# A nanobody against a SAR202 methyltransferase-domain protein

The target is the methylated-DNA-[protein]-cysteine S-methyltransferase DNA binding domain-containing protein of a SAR202 cluster bacterium.

Target sequence: MINCANKLPNTFEKIYAVVSSIPLGLVMTYSQVALYSGVTNPRLVGNALFKLNENNRNIPWQRVVNSRGRISDRSQEQMKNQKNLLESEGVCFDENDRIDLDIYGV

Starting nanobody, numbered sequentially along its chain: EVQLVESGGGLVQAGGSLRLSCAASGSISSVKAVGWYRQAPGKQRVVVASINKRGQPGYSNSVKGRFTISRDNAKNTVYLQMNSLKPEDTAVYYCWLFVNIFDQYWGQGTQVTVSS

This is the structural model for those sequences.
Amino acid sequence: MINCANKLPNTFEKIYAVVSSIPLGLVMTYSQVALYSGVTNPRLVGNALFKLNENNRNIPWQRVVNSRGRISDRSQEQMKNQKNLLESEGVCFDENDRIDLDIYGV
Amino acid sequence: EVQLVESGGGLVQAGGSLRLSCAASGSISSVKAVGWYRQAPGKQRVVVASINKRGQPGYSNSVKGRFTISRDNAKNTVYLQMNSLKPEDTAVYYCWLFVNIFDQYWGQGTQVTVSS
């Protein structure tokens, strides 16, 4: 059954293009992704990234963080996975699990 | 506008080493990142290594432990030391400079060919 995957929202494809452009070793916030994608609601970014889990798209979703430089709340396994991916890319977290967005933000 | 000129490519046998250099026409000290991408024949350009303005490097999984990126801000130059080269490292290597999402600069590329 492929009717549901027949069309992807144009908005989601814009979000994926912006996220794909985040360089290795750098991050964007949800608000930055929304801004560069031309969307007004950062929650739509979260929805698009959630959709990636269903579609196996190889998009660097790990490079999207919240405005405080933290990984968004989710399961402990998912948060640990995102942190490990970012650390493997050279992103450092401080003692409060924050990323310095002046250094690592685009 | 910033111009980037790569050098140091060439033909090398597997297991060998090469050092790539990228000279920038302007200051690189304040840019968000500088780095190297490569493009093998028939494939998309992919990241190899990057280094941020604080000097912290990042590497793709395929080159970790073999390649080292560095920068010399006084000379506006970025380096890629490539050790333990494999035939799959054969590609055109592009220097890359990232100011922001709208201002990215690329060199013309230097060929690296690794033979057995």

The structures here are computed, so every effect on binding is a prediction rather than a measurement.

## CDR1 and CDR2 at the target's loops and C-terminus

Round 1 applies K32N+Y59F to the starting nanobody. Lys32, in CDR1, hydrogen-bonds to the backbone of target Asp102 and Gly105, while Tyr59, in CDR2, grazes target Leu24 and Ser88. The pair is predicted to impair binding and is dropped. Phe59 remains peripheral, and Asn32 only brushes target Leu26 and Gly105. Asparagine may be too short to replace lysine's bonds, though neither change is tested alone.

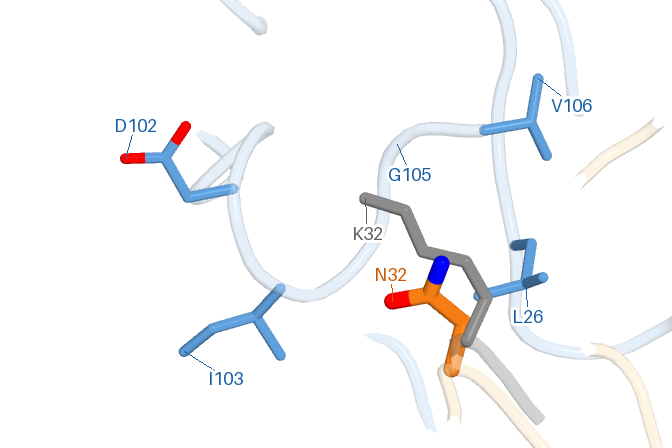
K32N near target Asp102 and Gly105, with the old side chain gray, the new one orange and target residues blue. In every panel, a dashed line is a polar contact in that particular model; a bond that most other predictions lack is treated as absent in the text.

Round 2 makes G58A in CDR2, where glycine lightly touches target Leu24 and Glu89. The modelled interaction gets stronger, and this design becomes the current lead. Ala58 rests against Leu24, its methyl group probably supplying nonpolar contact that glycine cannot.

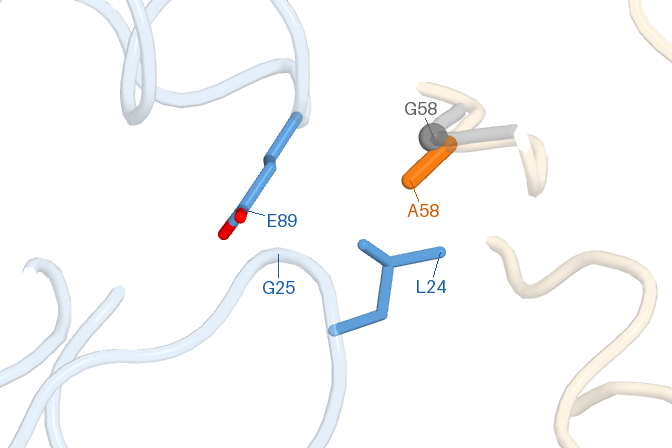
G58A beside target Leu24, Gly25 and Glu89.

Round 3 tries K32W, again replacing the lysine bonded to the target backbone. Predicted binding is far weaker. Trp32 reaches target Tyr36 and Val106, but the pose shifts and binder Lys53 loses its hold on target Asp102 and Ile103, including a salt bridge. The indole seems too bulky for the original arrangement.

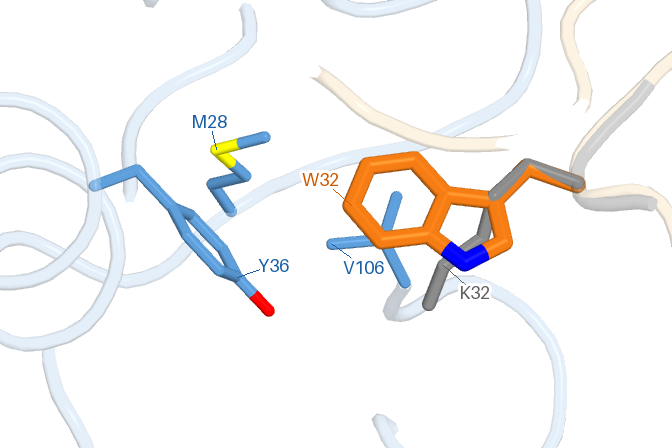
K32W near target Met28, Tyr36 and Val106, with the old binder overlaid on the new pose.

Round 4 combines K32A+R54H, exchanging that lysine and a CDR2 arginine that lies against target Ile103. Predicted binding is essentially unchanged, so the current lead stays. Ala32 merely skims target Leu26, while His54 keeps the Ile103 contact and hydrogen-bonds to the Asp102 backbone. Binder Asn52 and Ile101 gain contact with target Leu26 and Val18, respectively, and binder Lys53 lets go. Gains and losses may cancel.

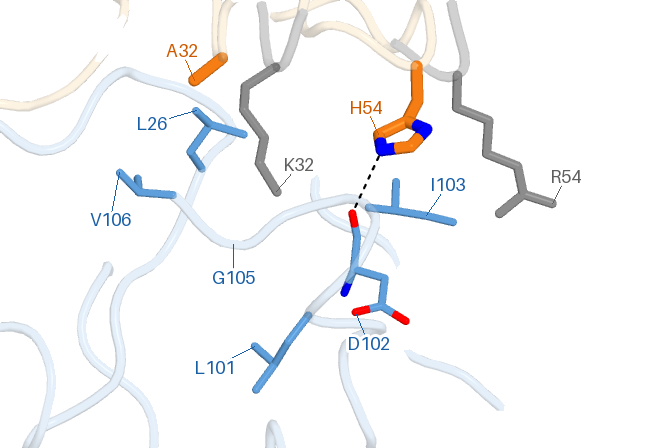
K32A+R54H near target Leu26, Asp102, Ile103 and Gly105.

Round 5 tests K32V+Q56I. Besides the backbone-bonded lysine, this replaces a CDR2 glutamine that lies along target Tyr104 and hydrogen-bonds to it. The design is predicted to bind more tightly, and both changes are kept. Val32 settles against target Val106, whereas Ile56 makes only glancing contacts. Binder Lys53 disengages, but Asn52 meets target Leu26 and bonds to the Ile103 backbone, and binder Arg54 bonds to the Asp102 backbone. A compact nonpolar contact plus rearranged hydrogen bonds could explain the gain, which cannot be assigned to either change alone.

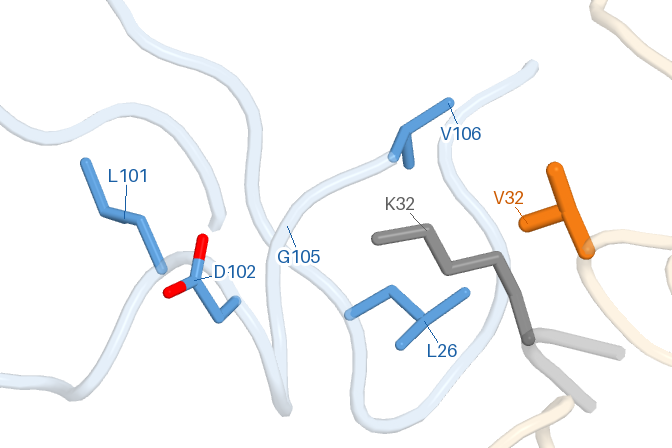
K32V near target Leu26, Asp102, Gly105 and Val106.

## CDR2 and CDR3 around the target's tyrosines

Round 6 introduces R54H+I101P. In the current lead, Arg54 engages target Asp102 and Ile103, and Ile101, in CDR3, touches target Val18, Ser21 and Tyr36. The combination is predicted to improve binding and is carried forward. His54 preserves arginine's contacts, while Pro101 sits against target Met28 and Tyr36. Binder Ile56, Phe98 and Asn100 pick up target Tyr104, Ser21 and Tyr36, respectively. Proline may hold CDR3 in a favorable shape, although histidine could share the credit.

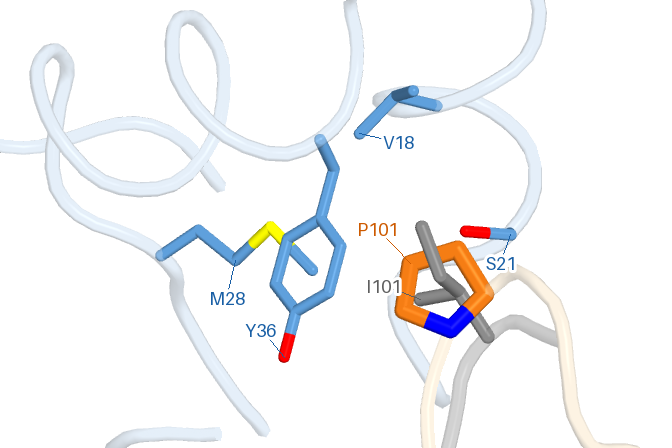
I101P among target Val18, Ser21, Met28 and Tyr36.

Round 7 makes I56E+F102V at residues that lean on target Tyr104 and Tyr36, respectively. By the model, this variant is less likely to bind. Glu56 only grazes target Ile103 and Tyr104, and Val102 has no lasting partner. Binder Pro101 gains target Val18, but that apparently cannot offset the reduced nonpolar contact with the tyrosines.

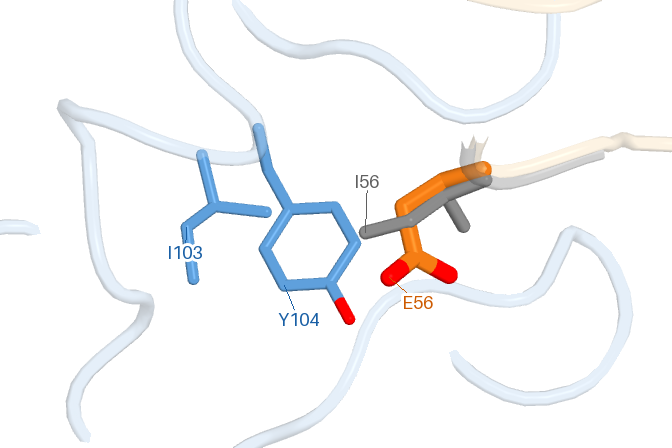
I56E beside target Ile103 and Tyr104.

Round 8 tests P101A, removing the ring that meets target Met28 and Tyr36. The modelled interaction gets weaker, and proline stays. Ala101 retains Tyr36 but not Met28, suggesting that proline contributes through its contact surface, its backbone constraint or both.

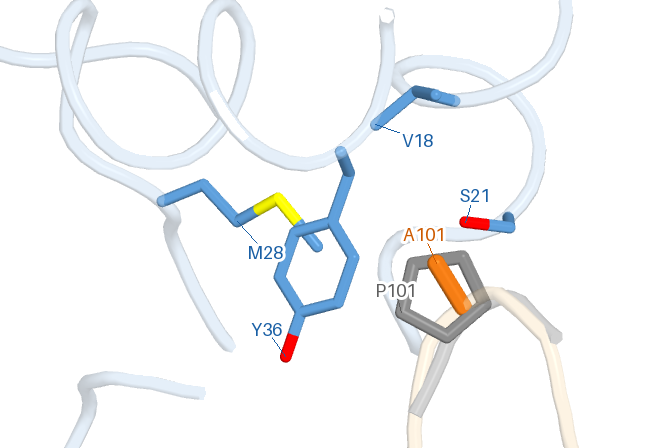
P101A near target Val18, Ser21, Met28 and Tyr36.

## The patch around target Pro23

Round 9 makes A33E in CDR1, where alanine rests against target Pro23. The variant is predicted to bind more weakly. Glu33 keeps Pro23 and adds target Leu26, so the contacts alone do not explain the decline. Placing a carboxylate among nonpolar residues may cost more than the added contact repays.

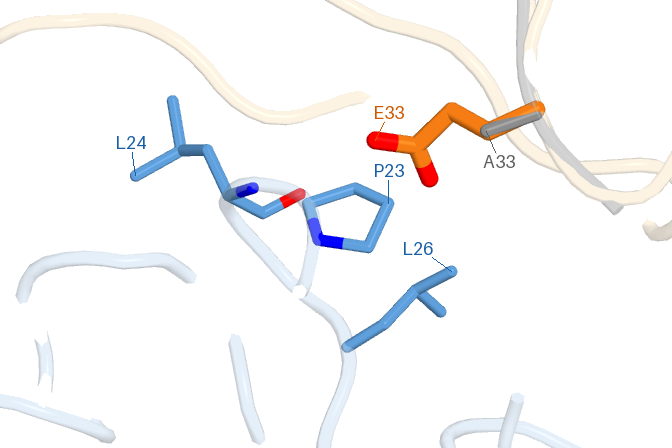
A33E beside target Pro23, Leu24 and Leu26.

Round 10 pairs V32L+F98Y. Val32 touches target Val106, and Phe98, in CDR3, spans target Ser21, Pro23 and Val106. Predicted binding is weaker. Both replacements keep the same partners, leaving the cause unclear. Leucine's longer reach or tyrosine's hydroxyl might be hard to accommodate.

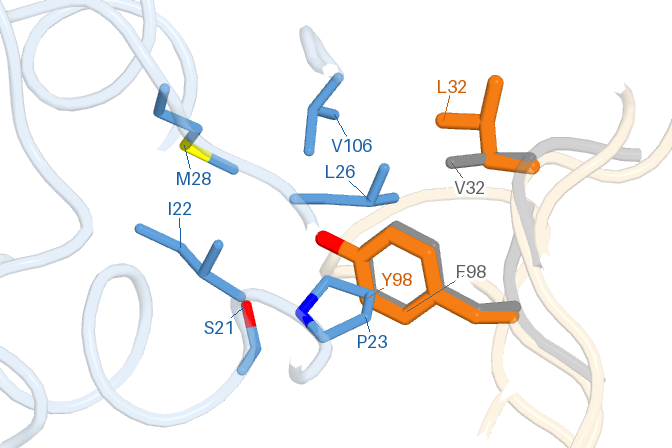
V32L+F98Y near target Ser21, Pro23, Leu26 and Val106.

Round 11 changes that same phenylalanine alone, with F98N. This is predicted to impair binding severely. Asn98 just brushes target Ser21 and Pro23 and misses Val106. Binder Pro101 now meets Val106, while binder Asn100 leaves target Tyr36. A small polar amide probably cannot fill the space the phenyl ring covers.

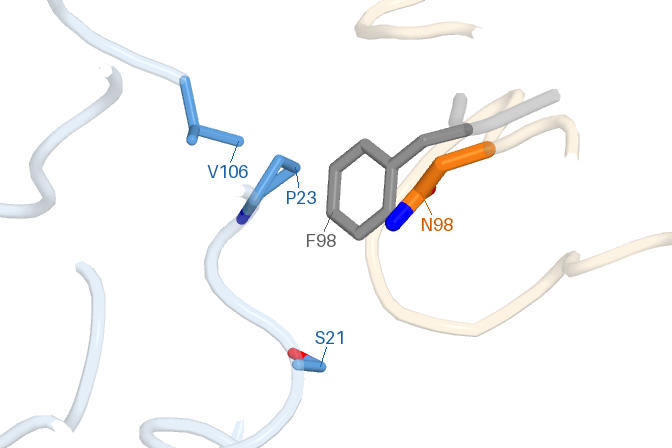
F98N facing target Ser21, Pro23 and Val106.

Round 12 tries V32S+F98V, replacing residues that both touch target Val106. The modelled interaction gets much weaker. Ser32 only skims target Leu26 and Val106, and Val98 retains Pro23 alone. Nonpolar character at 98 may be insufficient without size, though the serine could also contribute.

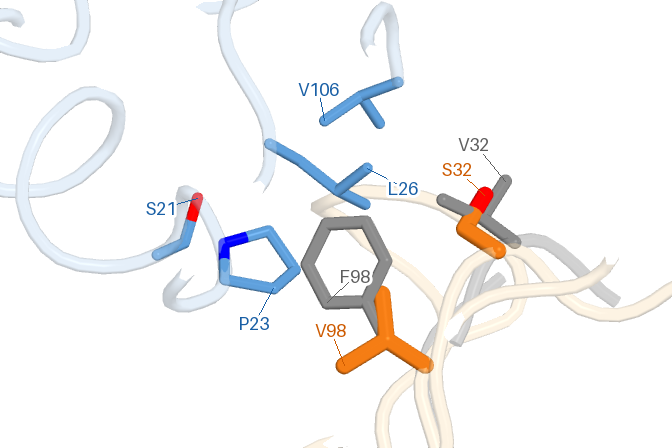
V32S+F98V near target Ser21, Pro23, Leu26 and Val106.

Round 13 combines A58G+F98V, taking away the methyl against target Leu24 and the ring over target Ser21, Pro23 and Val106. The nanobody is far less likely to bind, by the model. No reliable binding arrangement emerges, so new contacts cannot be assigned. The result fits round 2 and the earlier replacements of Phe98.

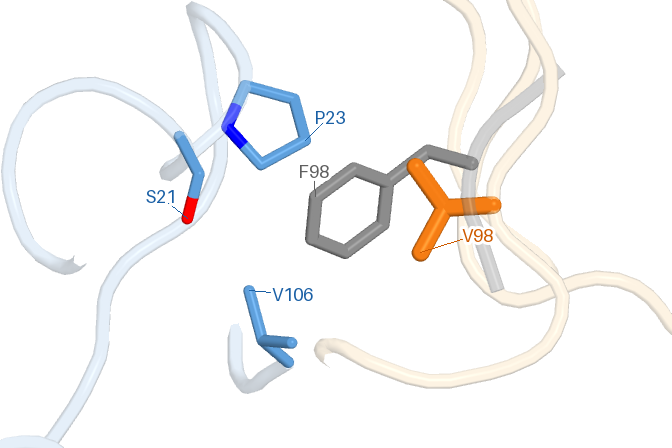
F98V with target Ser21, Pro23 and Val106.

## CDR3 from target Ser21 to Tyr36

Round 14 places P101E where proline contacts target Met28 and Tyr36. Predicted binding is far weaker. Glu101 keeps only Tyr36, and binder Asn100 loses that tyrosine. The drop exceeds alanine's, perhaps because a poorly accommodated charge adds to the loss of the ring.

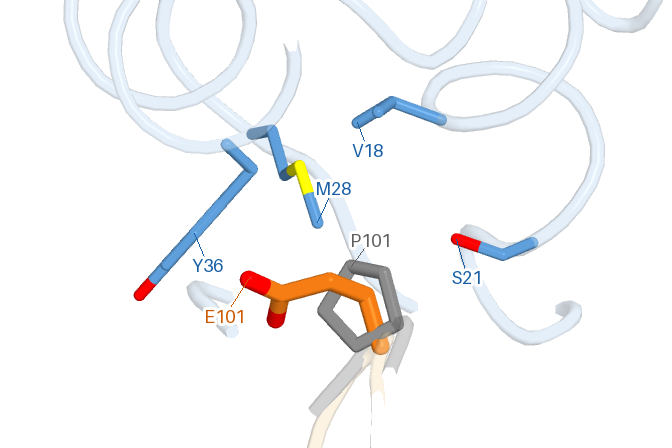
P101E near target Val18, Ser21, Met28 and Tyr36.

Round 15 tests P57I+F98R. Pro57, in CDR2, has no persistent target partner, while Phe98 covers target Ser21, Pro23 and Val106. The design is predicted to bind much more weakly, and its placement on the target is uncertain. Arginine's charge plausibly clashes with this largely nonpolar patch, but losing Pro57 could also disturb CDR2.

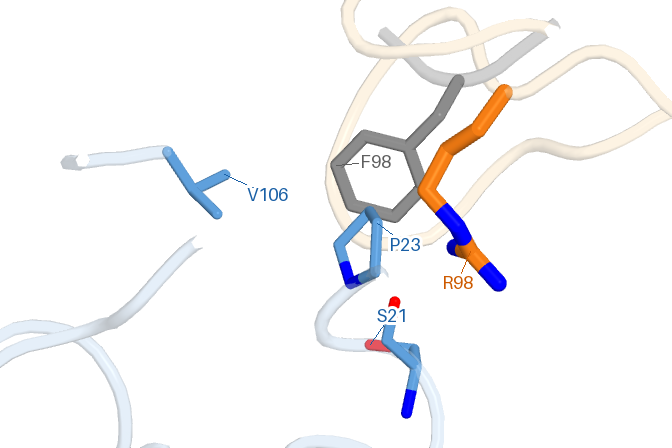
F98R with target Ser21, Pro23 and Val106.

Round 16 joins V32L+P101V, replacing the valine against target Val106 and the proline against target Met28 and Tyr36. The pair is predicted to impair binding. Leu32 keeps Val106, but Val101 holds only Tyr36. Binder Phe98 also loses target Ser21, and binder Asn100 loses Tyr36. This is consistent with proline organizing its CDR3 neighbors, though leucine's share is unresolved.

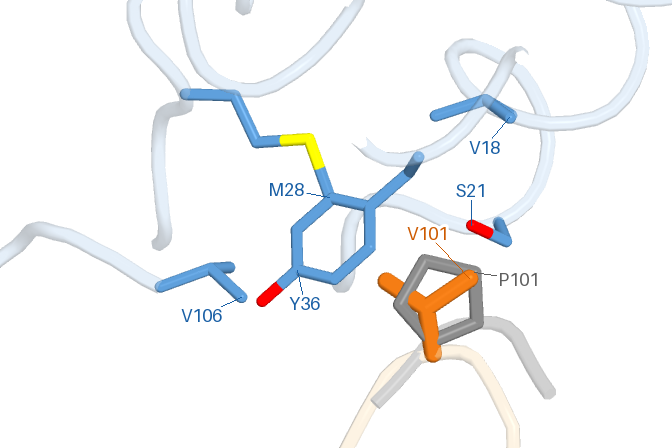
P101V near target Met28, Tyr36 and Val106.

## The whole interface

The best design is the lead from round 6, carrying K32V+R54H+Q56I+G58A+I101P. Its modelled interface is confident, and its predicted binding is far stronger than the starting nanobody's.

Final sequence: EVQLVESGGGLVQAGGSLRLSCAASGSISSVVAVGWYRQAPGKQRVVVASINKHGIPAYSNSVKGRFTISRDNAKNTVYLQMNSLKPEDTAVYYCWLFVNPFDQYWGQGTQVTVSS

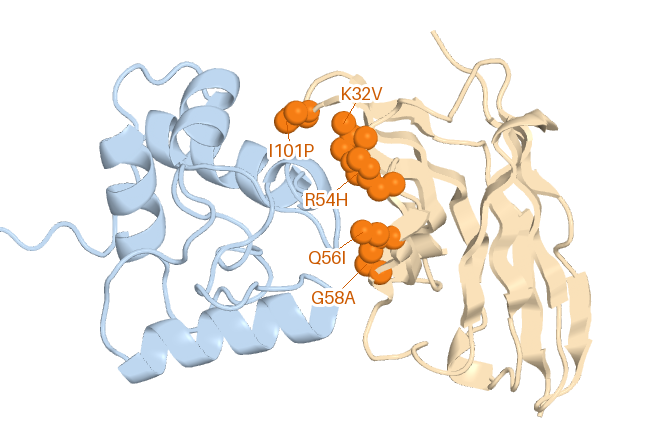
The final complex, with the target pale blue, the binder pale orange and side chains that differ from the start shown as orange spheres.

The predictions favor closely fitted nonpolar side chains over the target's Pro23–Leu26 loop and Val106. Binder position 98 wants phenylalanine, since every variant replacing it fares worse. Alanine suits 58, against target Leu24, and 33, against target Pro23. Valine at 32 supplies a compact partner for target Val106, although it is introduced only alongside another change. Binder Val47 and Trp96 also contact this loop but are never varied.

At target Met28 and Tyr36, the model prefers binder Pro101, flanked by Asn100 and Phe102, while binder Ile56 covers target Tyr104. The evidence for Phe102 and Ile56 comes from paired changes. The final design's hydrogen bonds go to target backbone: binder Ser50 to Leu24, Asn52 to Ile103, His54 to Asp102 and Lys64 to Ser88.

The predictions argue against tryptophan at binder position 32, glutamate at 33 or 101, and smaller or more polar residues at 98. They favor a fit that preserves neighboring contacts over added bulk or charge.